# Minibinder variants against glucose-6-phosphate dehydrogenase

The target is glucose-6-phosphate dehydrogenase from Verrucomicrobiota.

Target sequence: MEEALEMTQLNSSEYLGIPVEVGAIDGELKKLWEADEASTNASLMNFLVYTEDPSRLQKNSQTIQELTRENACRAVLIAMNRHAADVKVESWITAHCHLAHGKKSICSEQVSFLLHGRSLGRLRNTVFAHLNSDLPLVFWWQGEFSELFEERLYRLLDRLIFDSSDWADPKAGFRRLLMARSDTKGRMVTQDLSWTRSYFYRLAVARLFDDPMADKAFPEIEGVRVMAQSKHRIAALLLLAWIITRSGWSIQSQESDRVILESREGGEVVVELIWIDGGAPISGLEISAPNFKARVSREAGNPHLSQSICAENHSVDFSGPADFDDSAGLVASQLSRGGKNSLFLNVLPQFVKLLEGGD

Starting binder: MLSFLFGRKDDDIDFEELMRRLRDYFDSDNGKHFGRSFEFLFGDDEDDVEEFARALARRYGFNPDEFEELRELFIEFFRRFRRR

Predicted starting complex, target first:
């Protein structure tokens, strides 16, 4: 009686739910469902969140609670404490329930693991045993790829979500990513949040063709400026690589934060990369020609982009949606859009040149 | 048209009105500008057209059947424009 009250109080105050032994997970999940009589399990995917920073486990559970409002899933949270002296596994279960129409609840199961010490084999054998084999496997790898990121793991994934802005060595990270794509014969969808960060900036650029004056000015473009935090250098370079790729431009030379491009018409386009402390991850994009200027800008946390198009006797202002600053918002946004992310792969040749040339 | 689709929302626009305006625009002479925007945004890849249609459906709160009609409309337009 006192023991049951203490367990309930401890479990109800924990962000991860009920502590369970690994062997009891399935049984305790069934008990959890029986206790929540009106609930429906409508999972559409297995959603795995992996971190080698144990302090992230609580925040990841909060993220899953929010994500499951619109994305019913079987969630598996994994934190690895590689520096722990002892080898052990701690696990918890909970469910995130949200009211649908009326009294019906839609619930997503969550199983959380804290792996201490050298638990690499346990990641596969323990964690993957709790997936629904009928559902797609979506894996969000937080941080830099470790030795665990190898063929026996990534051959199982349908989608890999990652953020290359987290990588200390982006060249090595992208090399490993391309190897993984080759090893899976392109079946695994790869989603870099650094690419997701520019979705609405890319829309804003494409919108120039909607404006007859901007469309006419496009062949005369002579300057591009990208303003971003240095932490988000990869997102800025991916956006620039997309512009180069879609415009049919070519890289002529690069020195530090200046890139000289040749346009399809043979003109010179000068690109400046401007690193800003603070602000939004990508805070601005400017495209200019002799009688034309387009500017897209965003302040940190602002849910909207501001765009202006100015030409002789022509001025248009627009306010549209912006991409989220935080990775949880970007993941939610990308999951809701889906897709095979083929355009990301198509810009990589130009991106690699920019990445190597910026050394 | 991208400004209309992703600009500041006024009052409600329902699915049938959006589809009517899109069809009229695609059949007009002005549809060429939207075709160039689509080609620039997506290149040769119809898979990214699906991603775009989902973003619109979410923005306007369209159901799965409405999403499918929207997706088919954009794919049809994309193919028609690129055959030129």
């Amino acid at each position: 009686m006192e023991e049951a009250l203490e367990m309930t109080q401890l479990n109800s105050s924990e962000y991860l739910g009920i502590p369970v032994e690994v062997g009891a997970i399935d049984g305790e999940l069934k008990k959890l469902w029986e206790a929540d009589e009106a609930s429906t399990n409508a999972s559409l995917m297995n959603f795995l969140v992996y971190t080698e920073d144990p302090s992230r486990l609580q925040k990841n559970s909060q993220t899953i609670q929010e994500l499951t409002r619109e994305n019913a899933c079987r969630a598996v949270l994994i934190a690895m404490n590689r520096h722990a002296a002892d080898v052990k596994v701690e696990s918890w279960i909970t469910a995130h329930c949200h009211l649908a129409h009326g009294k019906k609840s839609i619930c997503s199961e969550q199983v959380s693991f804290l792996l201490h010490g050298r638990s690499l084999g346990r990641l596969r054998n323990t964690v993957f045993a709790h997936l629904n084999s009928d559902l797609p496997l979506v894996f969000w790898w937080q941080g830099e790829f470790s030795e665990l990121f190898e063929e026996r793991l990534y051959r199982l994934l349908d989608r890999l979500i990652f953020d290359s802005s987290d990588w200390a060595d982006p060249k090595a990270g992208f090399r490993r990513l391309l190897m993984a794509r080759s090893d899976t014969k392109g079946r695994m969808v790869t989603q870099d949040l650094s690419w997701t960060r520019s979705y609405f900036y890319r829309l804003a650029v494409a919108r120039l063709f909607d404006d007859p004056m901007a469309d006419k000015a496009f062949p005369e473009i002579e300057g591009v400026r990208v303003m971003a935090q240095s932490k988000h250098r990869i997102a800025a370079l991916l956006l620039l690589a997309w512009i180069i790729t879609r415009s049919g431009w070519s890289i002529q030379s690069q020195e530090s934060d200046r890139v000289i491009l040749e346009s399809r018409e043979g003109g010179e386009v000068v690109v400046e990369l401007i690193w800003i402390d603070g602000g939004a991850p990508i805070s601005g994009l400017e495209i200019s020609a002799p009688n034309f200027k387009a500017r897209v800008s965003r302040e940190a946390g602002n849910p909207h982009l501001s765009q202006s198009i100015c030409a002789e006797n022509h001025s248009v202002d627009f306010s549209g949606p912006a991409d989220f600053d935080d990775s949880a918002g970007l993941v939610a946004s990308q999951l809701s859009r889906g897709g095979k992310n083929s355009l990301f792969l198509n810009v990589l040749p130009q991106f690699v040149k920019l990445l190597e040339g910026g050394d | 048209m991208l400004s209309f689709l992703f600009g500041r929302k006024d009052d409600d626009i329902d699915f049938e009105e959006l589809m009517r305006r899109l069809r009229d625009y695609f059949d007009s002479d002005n549809g060429k500008h939207f075709g160039r925007s689509f080609e620039f945004l997506f290149g040769d890849d119809e898979d990214d057209v699906e991603e775009f249609a989902r973003a619109l459906a979410r923005r306007y709160g369209f159901n799965p059947d409405e999403f499918e009609e929207l997706r088919e409309l954009f794919i049809e337009f994309f193919r028609r424009f690129r055959r030129r």

All structures here are computed, and every statement about binding rests on a prediction of the interface rather than a measurement.

## The binder's loops and helical face

Carrying D45P, the modelled complex appears far less stable than that of the starting design. Binder D45, in the loop between helices 2 and 3, hydrogen-bonds to target S342, whereas the mutant cannot be placed reliably on the target. Proline lacks the carboxylate and restricts the backbone, which may distort this loop. The starting design remains the current lead.

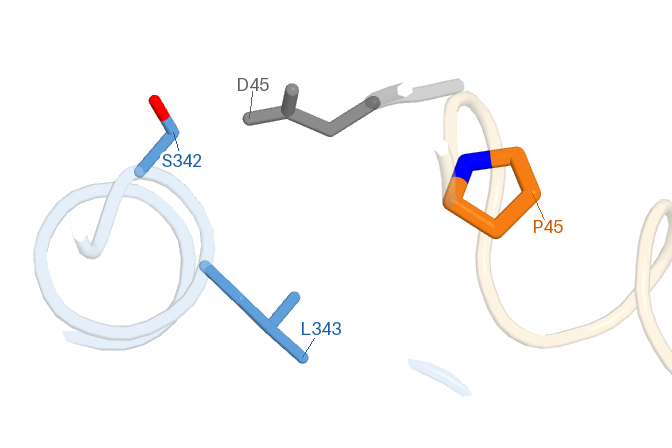
D45P overlaid on the earlier pose near target S342 and L343, with the old side chain gray, the new one orange and target residues blue. The close-ups each come from a single predicted structure, whose polar contacts are dashed; the discussion ignores those that don't recur across predictions.

After L2Q, F40V and R54M, the binder is predicted to show a large loss in affinity, with no dependable docking arrangement. In the current lead, L2 lies against target A206 and R207, and R54 against target R337. F40, on helix 2, fills a largely nonpolar patch formed by target V205, A206, F209, F218, W242 and R246. Valine could cover much less of that patch, although the effects of the swaps cannot be separated.

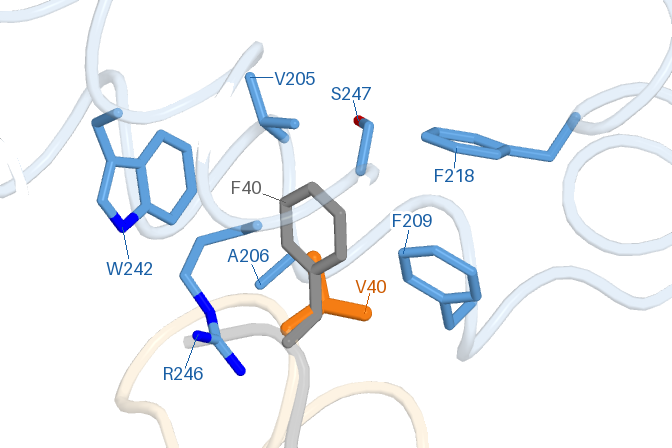
F40V overlaid on the earlier pose, with target F209, F218, W242 and R246.

Together, M1R, L2Y and S3W in the binder are expected to lower affinity sharply. The original N-terminal loop hydrogen-bonds to target D210 through the backbone of M1 and L2, while S3 touches target F318. The mutant's position is uncertain. The bulkier side chains may crowd a segment that lies close to the target, and none is kept.

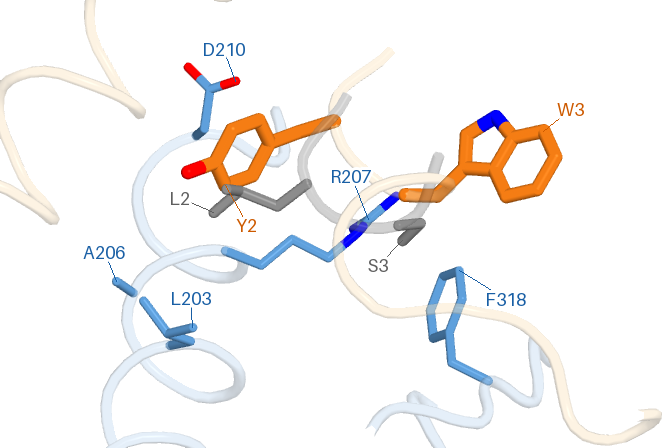
S3W and L2Y near target A206, R207, D210 and F318.

The predicted consequence of S37N, D48P and F52A is greatly weakened binding. Binder S37 hydrogen-bonds to the target backbone at A206 and D210, D48 does so at L343, and F52 rests on target L203. The mutant yields no trustworthy complex. Proline could disturb helix 3 and alanine removes a hydrophobic ring, but no single cause is isolated.

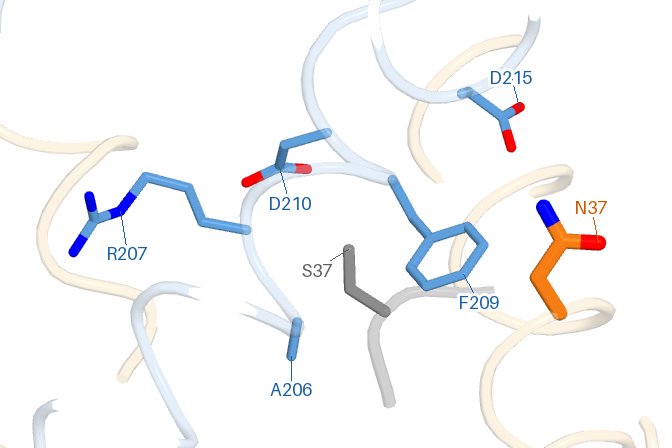
S37N overlaid on the earlier pose beside target A206, F209 and D210.

## The start of helix 3 and the residues before it

With D48E, the modelled complex appears more stable, and this mutant becomes the current lead. Aspartate hydrogen-bonds to the backbone of target L343, whereas glutamate lies against L343 and forms a salt bridge with target R337. The extra methylene plausibly gives the same charge a better reach into this basic region. Elsewhere, binder H33 gains a hydrogen bond to the backbone of target F209, while binder L2 and D47 lose packing against target A206 and K340, respectively.

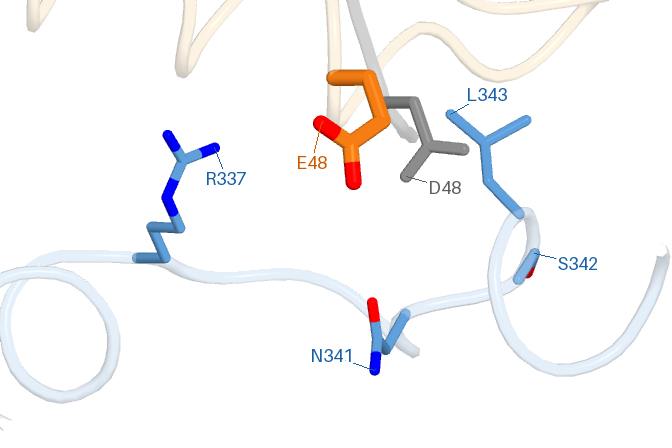
D48E with target R337, S342 and L343.

After D47E, the binder is predicted to show roughly the same affinity as the current lead. Binder D47, on helix 3, sits against target G339, and glutamate instead hydrogen-bonds to the backbone of target K340. This flexible-looking target loop seems to accept either acid, so lengthening the side chain brings no clear benefit here. D47 is retained.

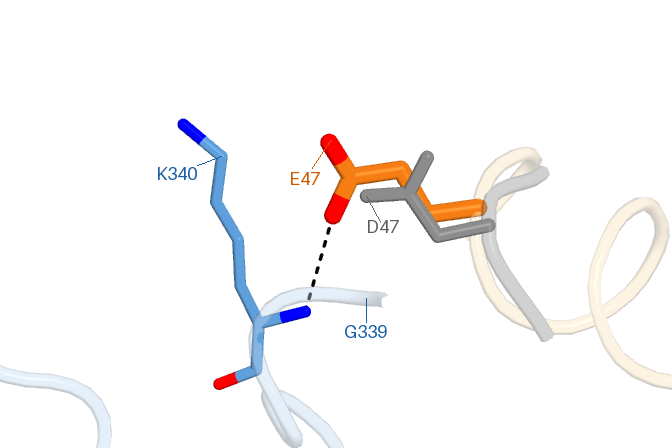
D47E beside target G339 and K340.

F40K in the binder is expected to lower affinity greatly, and the mutant has no well-defined position on the target. This swap tests the phenylalanine alone. It removes the ring that contacts target F209, F218 and W242 and puts a positive charge near target R246. The site probably needs a large nonpolar group, a reading that also fits the earlier mutant containing valine.

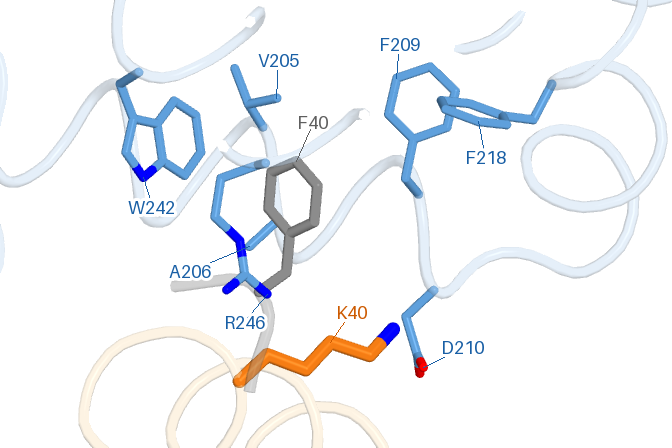
F40K among target V205, F209, F218, W242 and R246.

D45Y has strengthened binding as its predicted consequence and joins D48E in the current lead. By this stage, binder D45 only grazes target S342 and L343. Tyrosine lies against both and extends to target N346, with which it forms a hydrogen bond. A ring with a polar tip seems to suit this mixed surface, adding coverage without proline's backbone constraint. Binder D47 also gains contact with target K340, and binder F40 exchanges target A206 for S247.

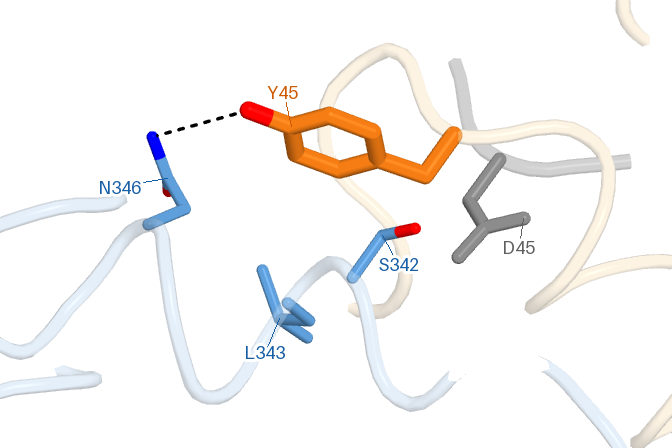
D45Y with target S342, L343 and N346.

## Helix 3 and the neighboring hydrophobic surface

Carrying A55P, the modelled complex appears much less stable than that of the current lead. Both alanine and proline touch target R337, so the local contact does not explain the result. However, the hydrogen bonds from binder D47 to target K340 and from binder E51 to target Q334 disappear. Proline cannot donate a backbone hydrogen bond and probably distorts helix 3.

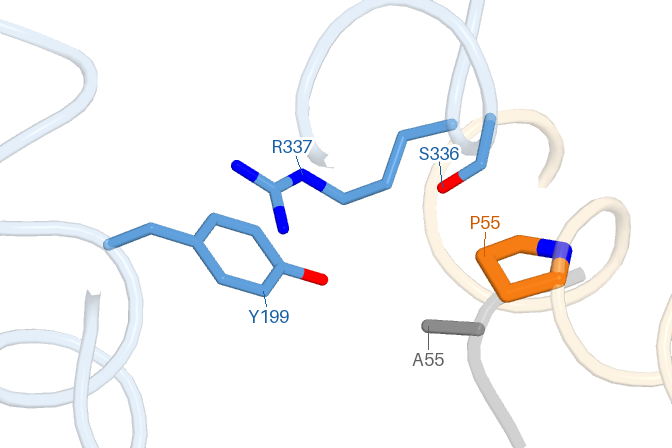
A55P near target Y199, S336 and R337.

After F40N, L41Y and D47N, the binder is predicted to lose much of its affinity, and its placement becomes unreliable. Position 40 again loses its ring. Binder L41, which nestles against target R202, L203 and A206, becomes bulkier, and D47, which hydrogen-bonds to target K340 and S342, loses its charge. The result agrees with a hydrophobic requirement at position 40, though any of the swaps could contribute.

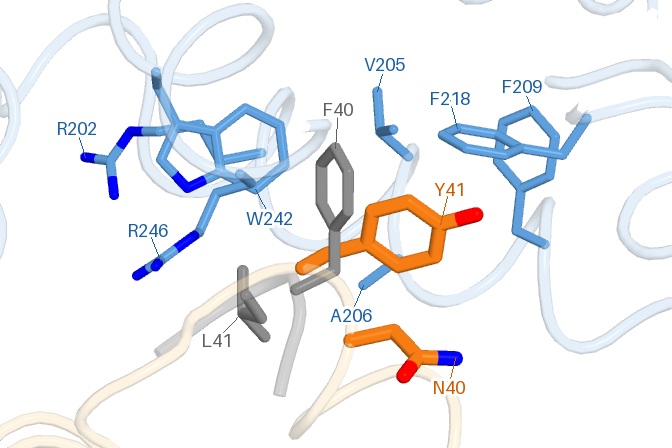
L41Y and F40N with target R202, A206, F209, W242 and R246.

F52E in the binder is expected to reduce affinity severely. Phenylalanine on helix 3 covers target L203, whereas glutamate hydrogen-bonds to target Y199 and forms a salt bridge with target R337. The binder shifts, and its E51 loses the hydrogen bond to target Q334. The new polar contacts apparently fail to compensate for the lost hydrophobic packing, so F52 stays.

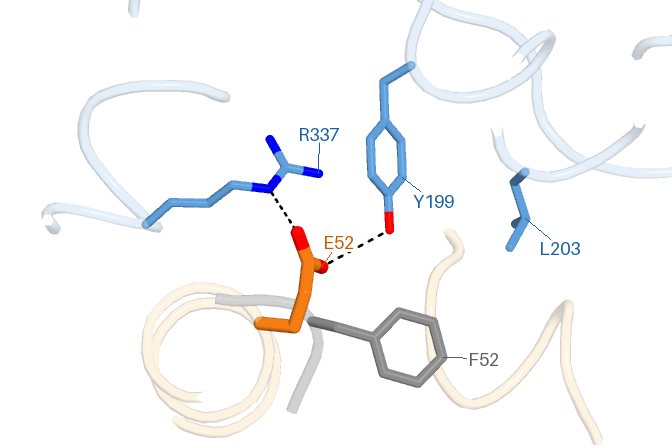
F52E with target Y199, L203 and R337.

The computed consequence of L2D, Y45M and E48K is much weaker binding, without a credible docked structure. Aspartate puts a negative charge where binder L2 approaches target D210, and methionine cannot reproduce the hydrogen bond from Y45 to target N346. Lysine reverses the charge of E48, which in this model hydrogen-bonds to the backbone of target S342 and L343. Each is a plausible liability, but their shares are unknown.

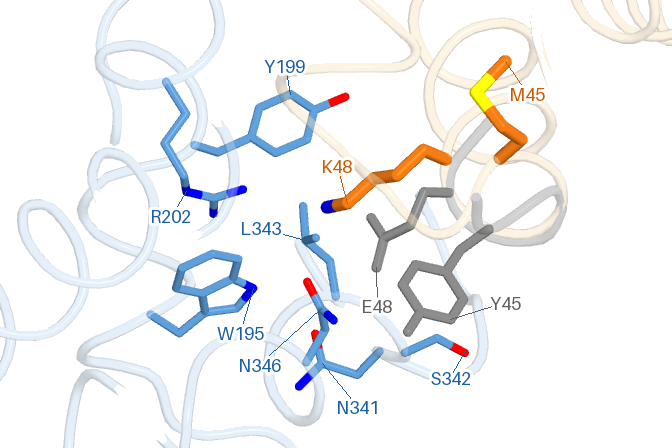
E48K and Y45M overlaid on the earlier pose near target S342, L343 and N346.

With R54Y, the modelled complex appears about as stable as that of the current lead. Arginine on helix 3 lies along target R337, while tyrosine leans on target S336. Binder D47 trades packing against target K340 for G339, and binder E51 loses its hydrogen bond to target Q334. Position 54 seems tolerant, and losing that bond evidently need not be costly. The swap is not carried forward.

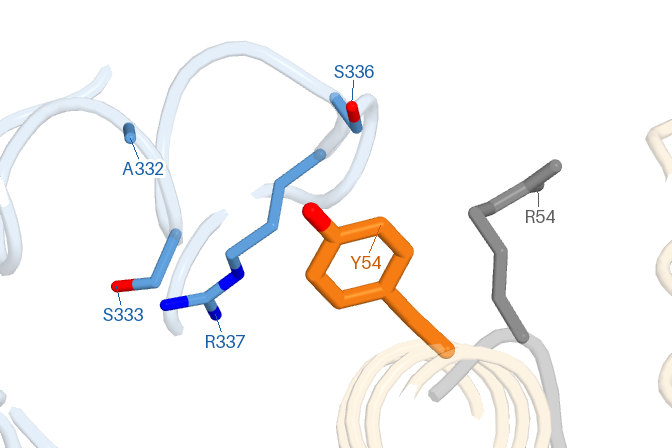
R54Y beside target S333, S336 and R337.

After S37R, E51Y and R59L, the binder is predicted to show a steep loss in affinity and cannot be docked with confidence. Binder S37 and R59 make only marginal contacts, near target F209 and P321, respectively. Binder E51 forms a salt bridge with target R337 and a hydrogen bond to target Q334. Loss of that charge pair or crowding by arginine at position 37 could be responsible.

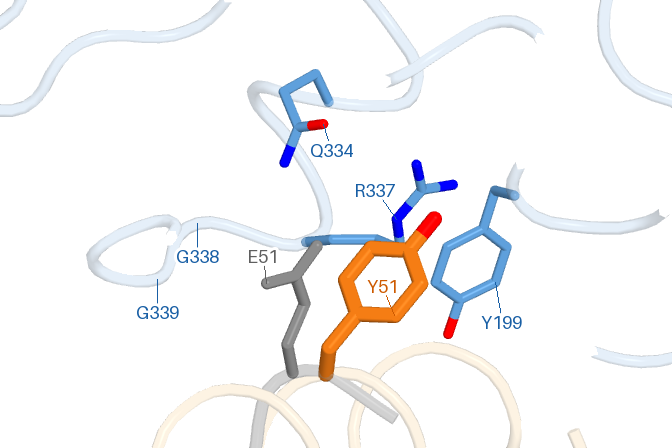
E51Y overlaid on the earlier pose with target Y199, Q334 and R337.

## Helix 2 and the N-terminus around target D210

H33R, R36K and S37A in the binder are together expected to raise affinity, and all enter the current lead. Binder H33 hydrogen-bonds to target D215 and the F209 backbone. Arginine bonds to the D210 backbone instead, while keeping contact with D210 and P212. Binder R36 touches target F209 and pairs with D215, but lysine makes no persistent contact. Alanine at position 37 settles against F209, which serine only brushes.

Binder N30 also reaches target D210, and E48 regains its salt bridge with target R337, while D47 and A55 lose some packing. A positive residue near the acidic loop and a small nonpolar one against F209 both make chemical sense, but the gain can be assigned only to the combination.

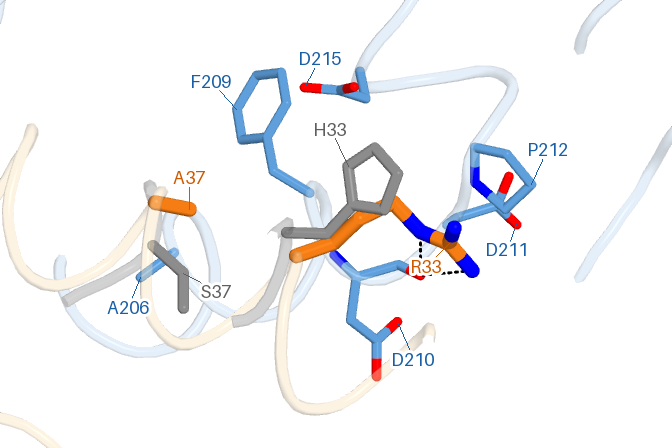
H33R and S37A with target F209, D210, P212 and D215.

M1L has weakened binding as its predicted consequence and is not kept. Binder M1 has no lasting target contact in the current lead. In the mutant, the backbones of L1 and L2 hydrogen-bond to target D210, L2 meets target L203, and S3 meets target F318. Meanwhile, binder N30 loses its contact with D210, R33 loses its hydrogen bond there, and F34 leaves target A206. The N-terminus may be competing with helix 2 for the same surface.

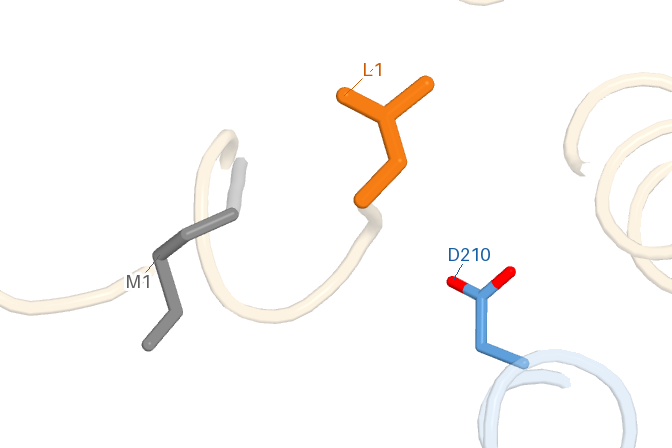
M1L near target D210, with the old binder overlaid on the new pose.

## The overall interface

The best design carries H33R, R36K, S37A, D45Y and D48E. It is predicted to bind far better than the starting design, and its interface is modelled with confidence.

Final binder: MLSFLFGRKDDDIDFEELMRRLRDYFDSDNGKRFGKAFEFLFGDYEDEVEEFARALARRYGFNPDEFEELRELFIEFFRRFRRR

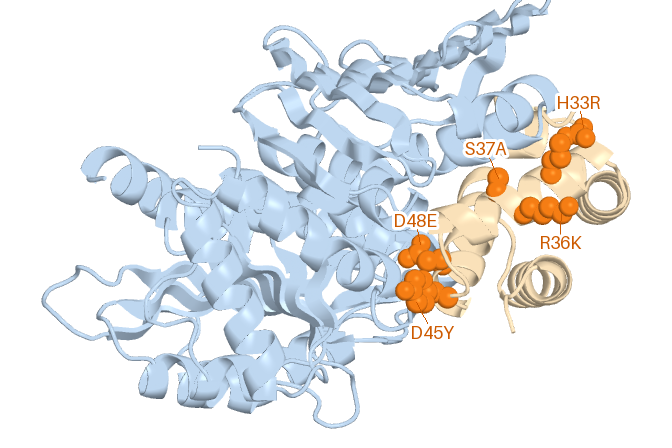
The final complex, with the target pale blue, the binder pale orange and side chains that differ from the start shown as orange spheres.

The predictions favor a hydrophobic binder face over the target helix bearing L203, A206 and F209 and the nearby F218 and W242. Binder F34, F38, F40, L41, F42 and F52 supply it, with single swaps supporting large nonpolar side chains at positions 40 and 52. At its edge, a small A37 and a basic R33 near target D210 are favored as a set with K36.

On the other side, the predictions favor tyrosine at binder position 45, reaching target N346, and glutamate at 48, reaching target R337. The acids at binder positions 47 and 51 add hydrogen bonds to the target stretch from Q334 to S342. Position 47 accepts either acid, and position 54 accepts arginine or tyrosine. The predictions disfavor proline at 45 or 55, lysine at 40, glutamate at 52, and N-terminal contacts gained at the expense of helix 2.